# Reading a nanobody interface, replacement by replacement

The surface this nanobody covers combines strands, loops and helices, with greasy side chains lying among charged ones. It belongs to a putative Se/S carrier protein-like domain-containing protein from Syntrophomonadaceae.

Target sequence: MSNLIKAEKYALFTFNTTSHALKAEKVLKALGAEFLIVPTLREISSSCGLSVKLSWENIEKYYNDLLENKVPVEGVFRVEKEGKKNNITKIEMA

Starting nanobody: QVQLVESGGGLVQAGGSLRLSCAASGSTFNTYLDGWYRQAPGKQRELVAAILSDGHIFYADSVKGRFTLSRDNAKNTVYLQMNSLKPEDTAVYYCNVIGDDWYWGQGTQVTVSS

Structure prediction before any mutation:
């Protein structure tokens, strides 16, 4: 198992509603994806407070999987830990 | 630095109850203590219950109506009351505190026998 829990480089998907986050969980579980549902980091403004944590290399694949299953994603963020700080970049998906 | 101490796990028969506690201490405590996750053997860690930033309490569908999350701010402690336990609830339960990252406790084992 990839240790996403301790990852220092990861991505977050945010959602407009808790219902969208839960549907994302169901879709990603059905696809065998590696992810976590987590409370959204305080540094990230988000509508519902739940996010999907995933590996950077899976951003495009999982984003497209959610889009194909009609799960709207509010925002996509790359996060890299730098000591006790995060370097956070919002990604614009095409 | 945040320190998390989980307690309350154990062996219980199906249909029984357990109450988990997570006490948080250290410099990063805020107004919201996250909640509880669980990890069964061979499975990914999953969110069970959490207090969200807006004060809403989230429960996974598999535990709704059976588990109740509560918080005692004076003690910096979050509780998970687990009723009507099922064998599929068997897992290591971790509490979590959010800060610049998600901080985890050591886990407490819950085993539900049929």
């Amino acid at each position: 198992m990839s240790n996403l829990i301790k990852a220092e480089k990861y991505a977050l998907f945010t959602f407009n509603t808790t219902s969208h986050a839960l549907k994302a969980e169901k879709v990603l579980k059905a696809l065998g994806a590696e992810f976590l549902i987590v409370p959204t980091l305080r540094e990230i403004s988000s509508s519902c407070g739940l996010s999907v944590k995933l590996s950077w290399e899976n951003i495009e694949k999982y984003y497209n999987d959610l889009l194909e299953n009609k799960v709207p994603v509010e925002g996509v963020f790359r996060v890299e830990k730098e000591g006790k700080k995060n370097n956070i970049t919002k990604i614009e998906m095409a | 630095q945040v320190q998390l101490v989980e307690s309350g796990g154990g062996l219980v028969q199906a249909g029984g109850s357990l109450r988990l506690s997570c006490a948080a201490s250290g410099s990063t405590f805020n107004t919201y203590l996250d909640g509880w996750y669980r990890q069964a053997p061979g499975k990914q860690r999953e969110l069970v219950a959490a207090i969200l930033s807006d004060g809403h309490i989230f429960y996974a569908d598999s535990v709704k109506g059976r588990f109740t999350l509560s918080r005692d701010n004076a003690k910096n402690t979050v509780y998970l009351q687990m009723n009507s336990l099922k064998p599929e609830d068997t897992a290591v339960y971790y509490c979590n505190v959010i800060g610049d990252d998600w901080y985890w406790g050591q886990g407490t084992q819950v085993t539900v026998s049929s």

All structures and binding changes here are computed, not measured. Numbering runs sequentially along each chain, without an antibody scheme, and residues are the binder's unless marked as the target's. Each mutant is compared with the current lead, initially the starting nanobody.

## 1. D34G

Problem: Does D34G in CDR1 weaken or strengthen the binder's grip?

Solution: It weakens the predicted grip. Aspartate rests against target P39, and glycine has no side chain to do so. A new hydrogen bond from Y32 to the target T40 backbone apparently cannot compensate.

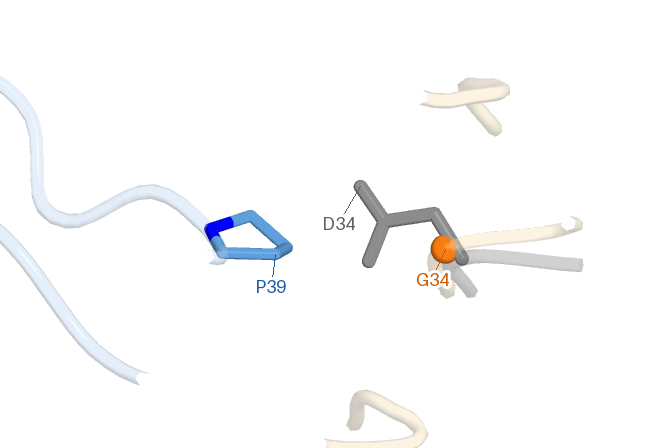
D34G near target P39, with the old side chain gray, the new orange and target residues blue. In every panel, a dashed line is a polar contact in that particular model; some don't hold up in repeat predictions, and the text doesn't count them.

## 2. W102N

Problem: How would W102N in CDR3 change engagement with the target?

Solution: Predicted engagement falls sharply, and no reliable pose emerges. Tryptophan lies against target Y10, L12, V38, L41 and K53 and hydrogen-bonds to the target P39 backbone. Small, polar asparagine probably cannot cover this largely hydrophobic patch.

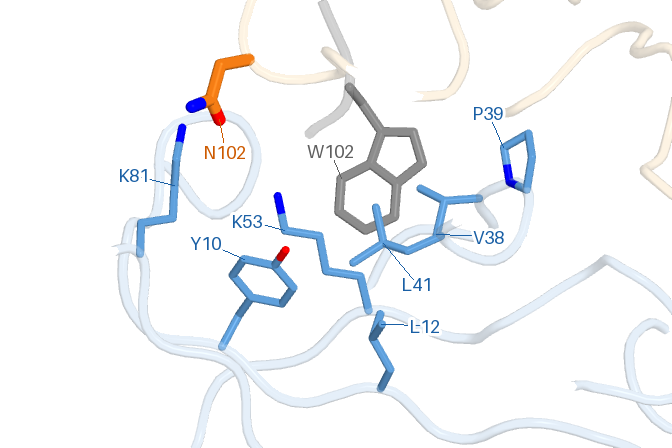
W102N overlaid on the earlier pose, near target Y10, L12, V38 and L41.

## 3. D101E

Problem: Is D101E in CDR3 a gain or a loss for binding?

Solution: A predicted loss. The longer acid keeps the salt bridge to target K81, so local contacts do not explain it. Elsewhere, D61 loses its bridge to target K26.

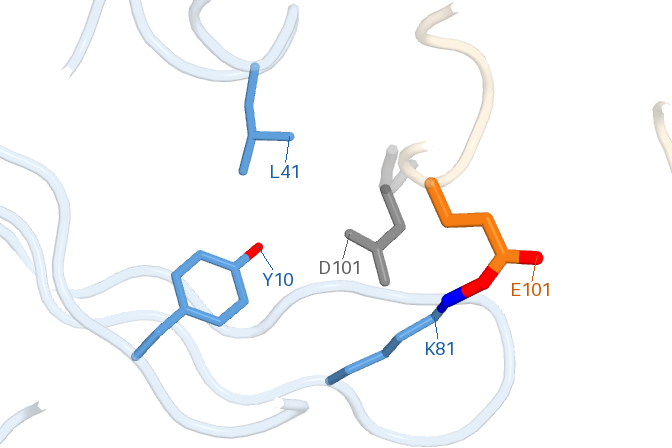
D101E with target Y10, L41 and K81.

## 4. L52D

Problem: Evaluate L52D in CDR2: better binder, worse, or equivalent?

Solution: Worse, as modelled. Leucine meets target L50, whereas aspartate finds no lasting partner, and F58 loses touch with target L22. A charge probably suits this greasy spot poorly.

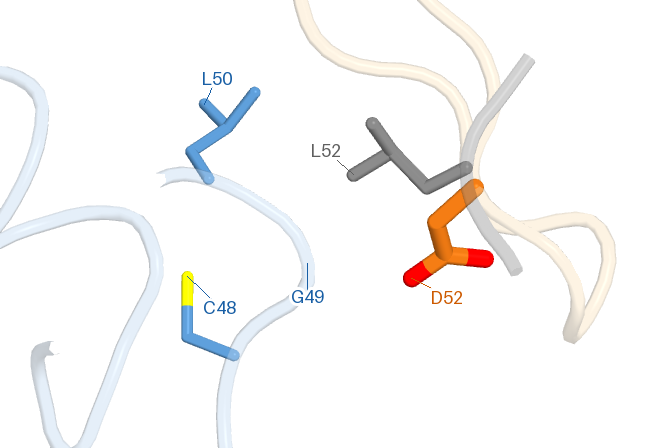
L52D beside target C48, G49 and L50.

## 5. I98L and D101R

Problem: Do I98L and D101R, both in CDR3, loosen or tighten the grip?

Solution: They tighten the predicted grip, and this mutant becomes the current lead. L98 keeps target L41 but releases target P39. R101 gives up the salt bridge to target K81 and only grazes target E8.

Meanwhile, L52 moves from target L50 to target P39 and G49, and D100 gains a backbone hydrogen bond to target K81. Neither replacement can be credited alone.

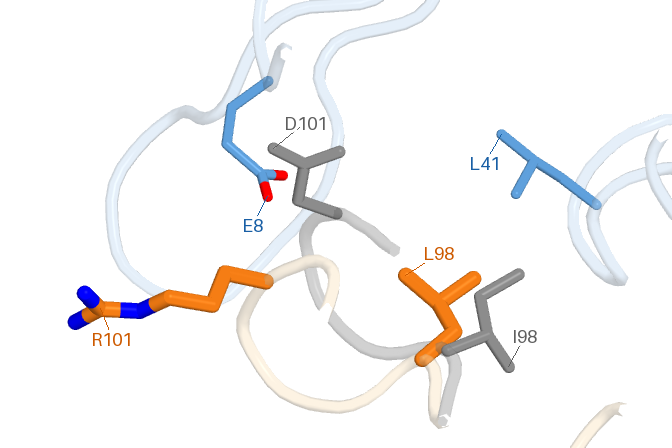
I98L and D101R near target E8 and L41, with the old binder overlaid on the new pose.

## 6. D100S

Problem: What does D100S in CDR3 do to engagement?

Solution: It greatly weakens predicted engagement, leaving the binder's placement uncertain. D100 bonds to target K81 through its backbone, which serine also has, so that contact does not explain the drop.

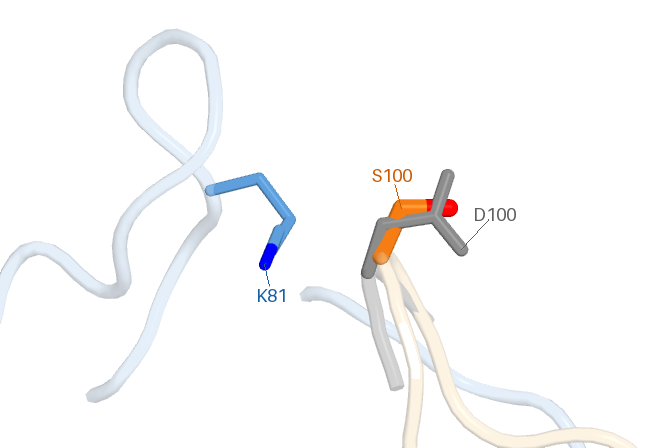
D100S overlaid on the earlier pose, beside target K81.

## 7. D34M and D100L

Problem: Is pairing D34M with D100L a gain or a loss?

Solution: A large predicted loss, with no trustworthy pose. D34 brushes target P39 and D100 bonds to target K81. Both acids become hydrophobic together, so the blame cannot be divided.

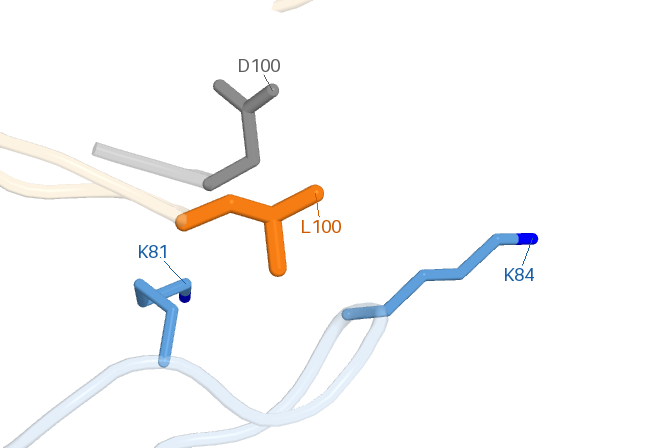
D100L overlaid on the earlier pose, near target K81 and K84.

## 8. W102Q

Problem: Is W102Q a better binder, a worse one, or equivalent?

Solution: Far worse, by prediction. In the current lead, tryptophan nestles against target Y10, V38 and K53 and makes a backbone hydrogen bond to target E8. Glutamine offers only a hydrogen bond to target K53, seemingly a poor exchange for a broad ring.

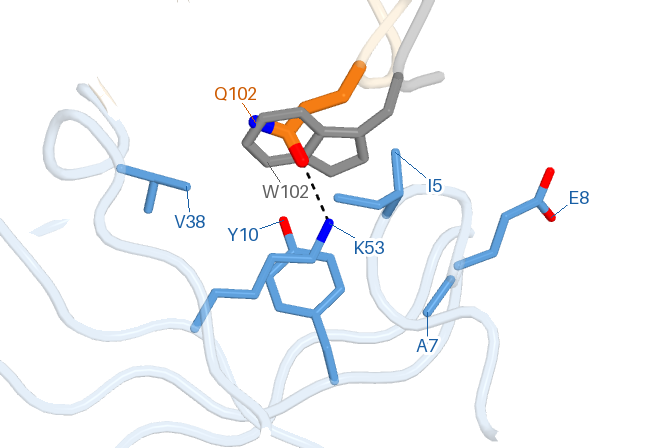
W102Q with target E8, Y10, V38 and K53.

## 9. L52F

Problem: Does L52F weaken or strengthen the grip?

Solution: It weakens the modelled grip. Phenylalanine keeps target G49 and trades target P39 for target L50, which F58 stops touching. Despite gains elsewhere, D100 and W104 lose hydrogen bonds. The ring may crowd its neighbors.

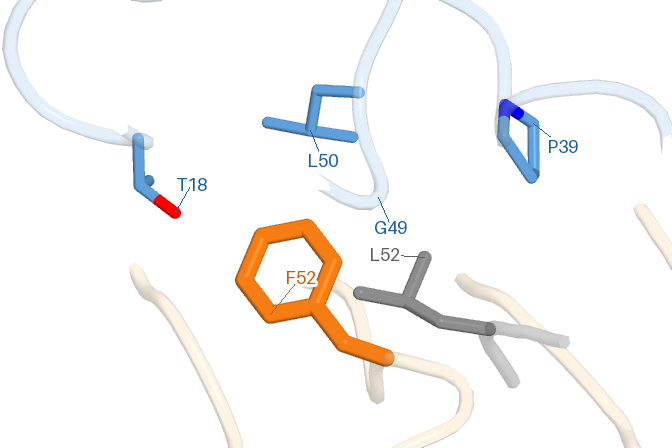
L52F with target T18, P39, G49 and L50.

## 10. W102Y

Problem: How would W102Y alter engagement?

Solution: Predicted engagement is about the same, and the current lead keeps its tryptophan. Tyrosine covers target Y10, V38, P39 and L41 and hydrogen-bonds to the target P39 backbone. Set beside asparagine and glutamine, this suggests that an aromatic face is what matters.

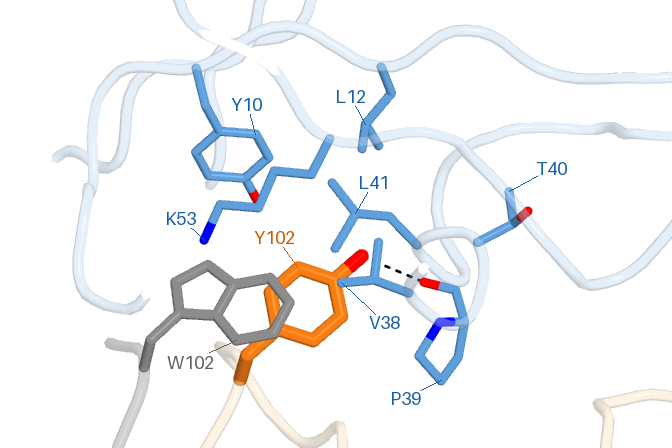
W102Y with target Y10, V38, P39 and L41.

## 11. L52S

Problem: Would you call L52S a gain or a loss?

Solution: A large predicted loss, without a dependable pose. Serine is probably too small and polar to replace leucine against target P39 and G49.

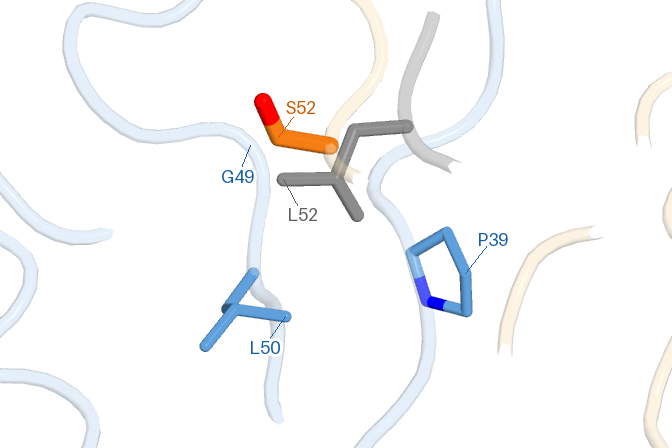
L52S overlaid on the earlier pose, near target P39, G49 and L50.

## 12. D34T and W102E

Problem: Evaluate D34T with W102E: better, worse, or equivalent?

Solution: Worse, as computed. Threonine sits more fully against target P39, while glutamate swaps tryptophan's contacts for a salt bridge to target K53. Losing the ring is a plausible cause, though this mutant does not isolate it.

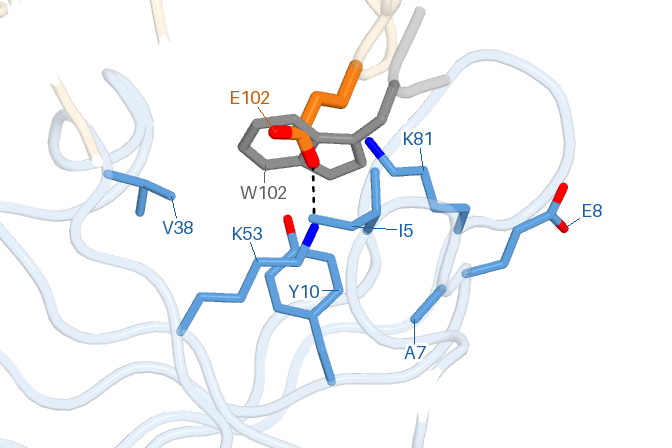
W102E with target Y10, V38 and K53.

## 13. L52Y and S53L

Problem: Do L52Y and S53L in CDR2 loosen or tighten the grip?

Solution: They greatly loosen the predicted grip. Tyrosine, like phenylalanine, touches target G49 and L50 but leaves target P39. L53 loses serine's faint contacts with target T40 and R42, and R101 ends up near the like-charged target K81. Either replacement could be responsible.

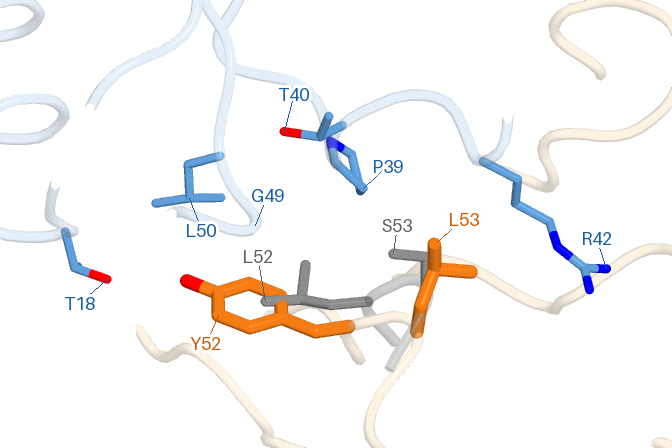
L52Y and S53L with target P39, T40, R42, G49 and L50.

## 14. L33Q

Problem: How would L33Q in CDR1 change engagement?

Solution: It strengthens predicted engagement, and Q33 joins the current lead. Leucine makes no consistent contact, whereas glutamine leans on target P39 and hydrogen-bonds to the target T40 backbone. Its amide likely suits the exposed backbone of this loop.

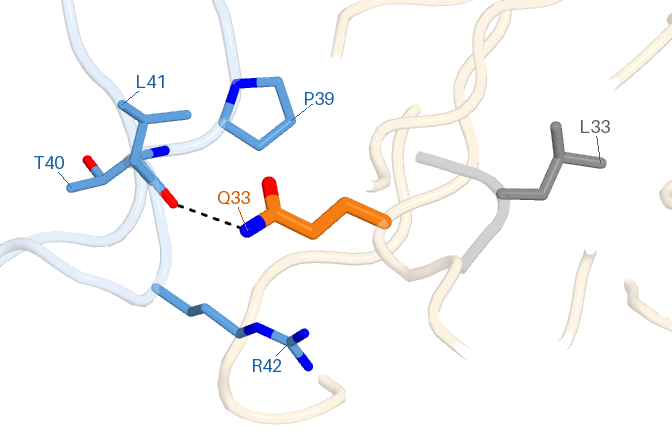
L33Q near target P39 and T40, with the old binder overlaid on the new pose.

## 15. L52E

Problem: Is L52E a gain or a loss for binding?

Solution: A predicted loss. Leucine now spans target P39, G49 and L50, but glutamate merely skims target T18, and the binder shifts. As with aspartate, charge seems a poor substitute for nonpolar contact.

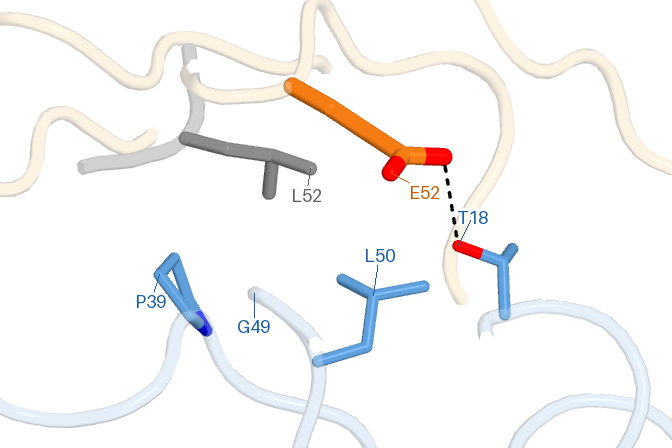
L52E with target T18, P39, G49 and L50.

## 16. D100K

Problem: Is D100K better, worse, or equivalent?

Solution: Roughly equivalent in the prediction, so D100 stays. Lysine keeps the backbone hydrogen bond to target K81, though Q33 slips off target P39. Negative charge appears dispensable here, and the serine result remains unexplained.

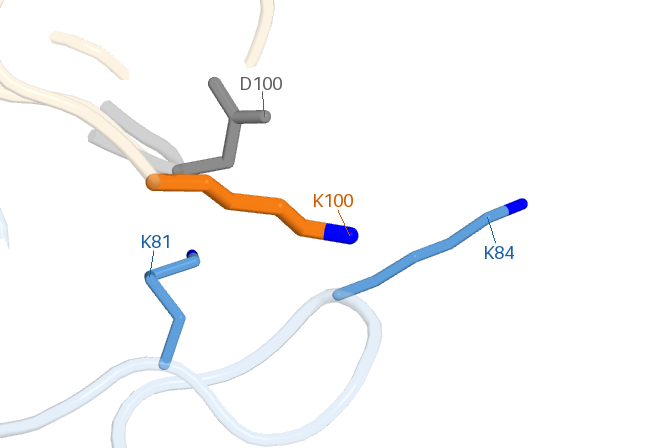
D100K near target K81 and K84.

## 17. F58L

Problem: Does F58L in CDR2 weaken or strengthen the grip?

Solution: It strengthens the predicted grip, and this mutant becomes the current lead. Leucine keeps target L50 and exchanges target L22 for target T18. The binder shifts: Q33 switches its hydrogen bond to the target G49 backbone, Y37 settles against target I37, and N96 meets target P39.

The smaller side chain may permit a snugger fit, although D100 and W102 lose hydrogen bonds to target K81 and Y10, respectively.

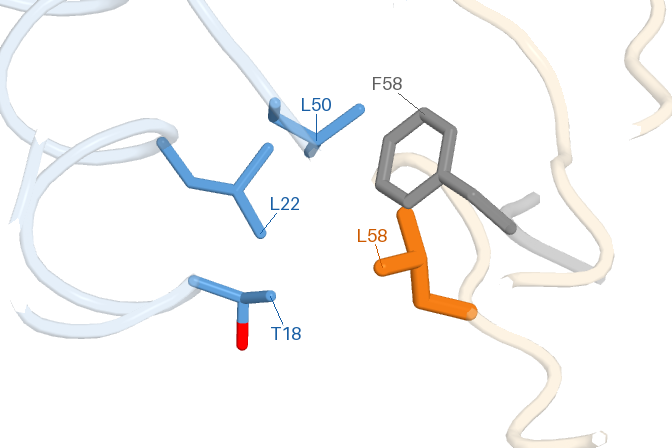
F58L with target T18, L22 and L50.

## What this target wants

The best design carries L33Q, F58L, I98L and D101R. Its interface is confidently modelled, and it is predicted to bind far better than the start.

Final nanobody: QVQLVESGGGLVQAGGSLRLSCAASGSTFNTYQDGWYRQAPGKQRELVAAILSDGHILYADSVKGRFTLSRDNAKNTVYLQMNSLKPEDTAVYYCNVLGDRWYWGQGTQVTVSS

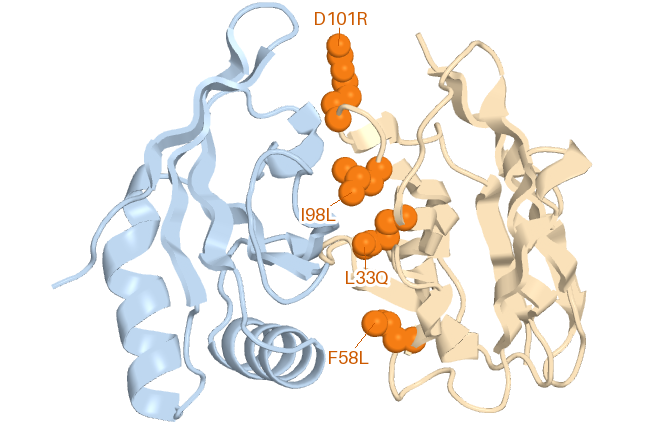
The final complex, with the target pale blue, the binder pale orange and the changed side chains as orange spheres.

The predictions favor an aromatic residue, tryptophan or tyrosine, at binder position 102, over the target's Y10, V38, P39 and L41. Near target L50, they favor leucine at both 52 and 58. Glutamine at 33 supplies a hydrogen bond to the target backbone, while L98 and R101 are supported only as a pair.

The framework contributes too, though no mutant tests it. Y37, R45, L47 and W104 cover the target's I5, L36, I37 and L50, Q44 bonds to target backbone, and E46 and D61 form salt bridges with target K29 and K26.

The predictions argue against nonaromatic polar residues at 102 and against acidic, small polar or aromatic ones at 52. They also disfavor glycine at 34, serine at 100 and, in the starting design, glutamate at 101.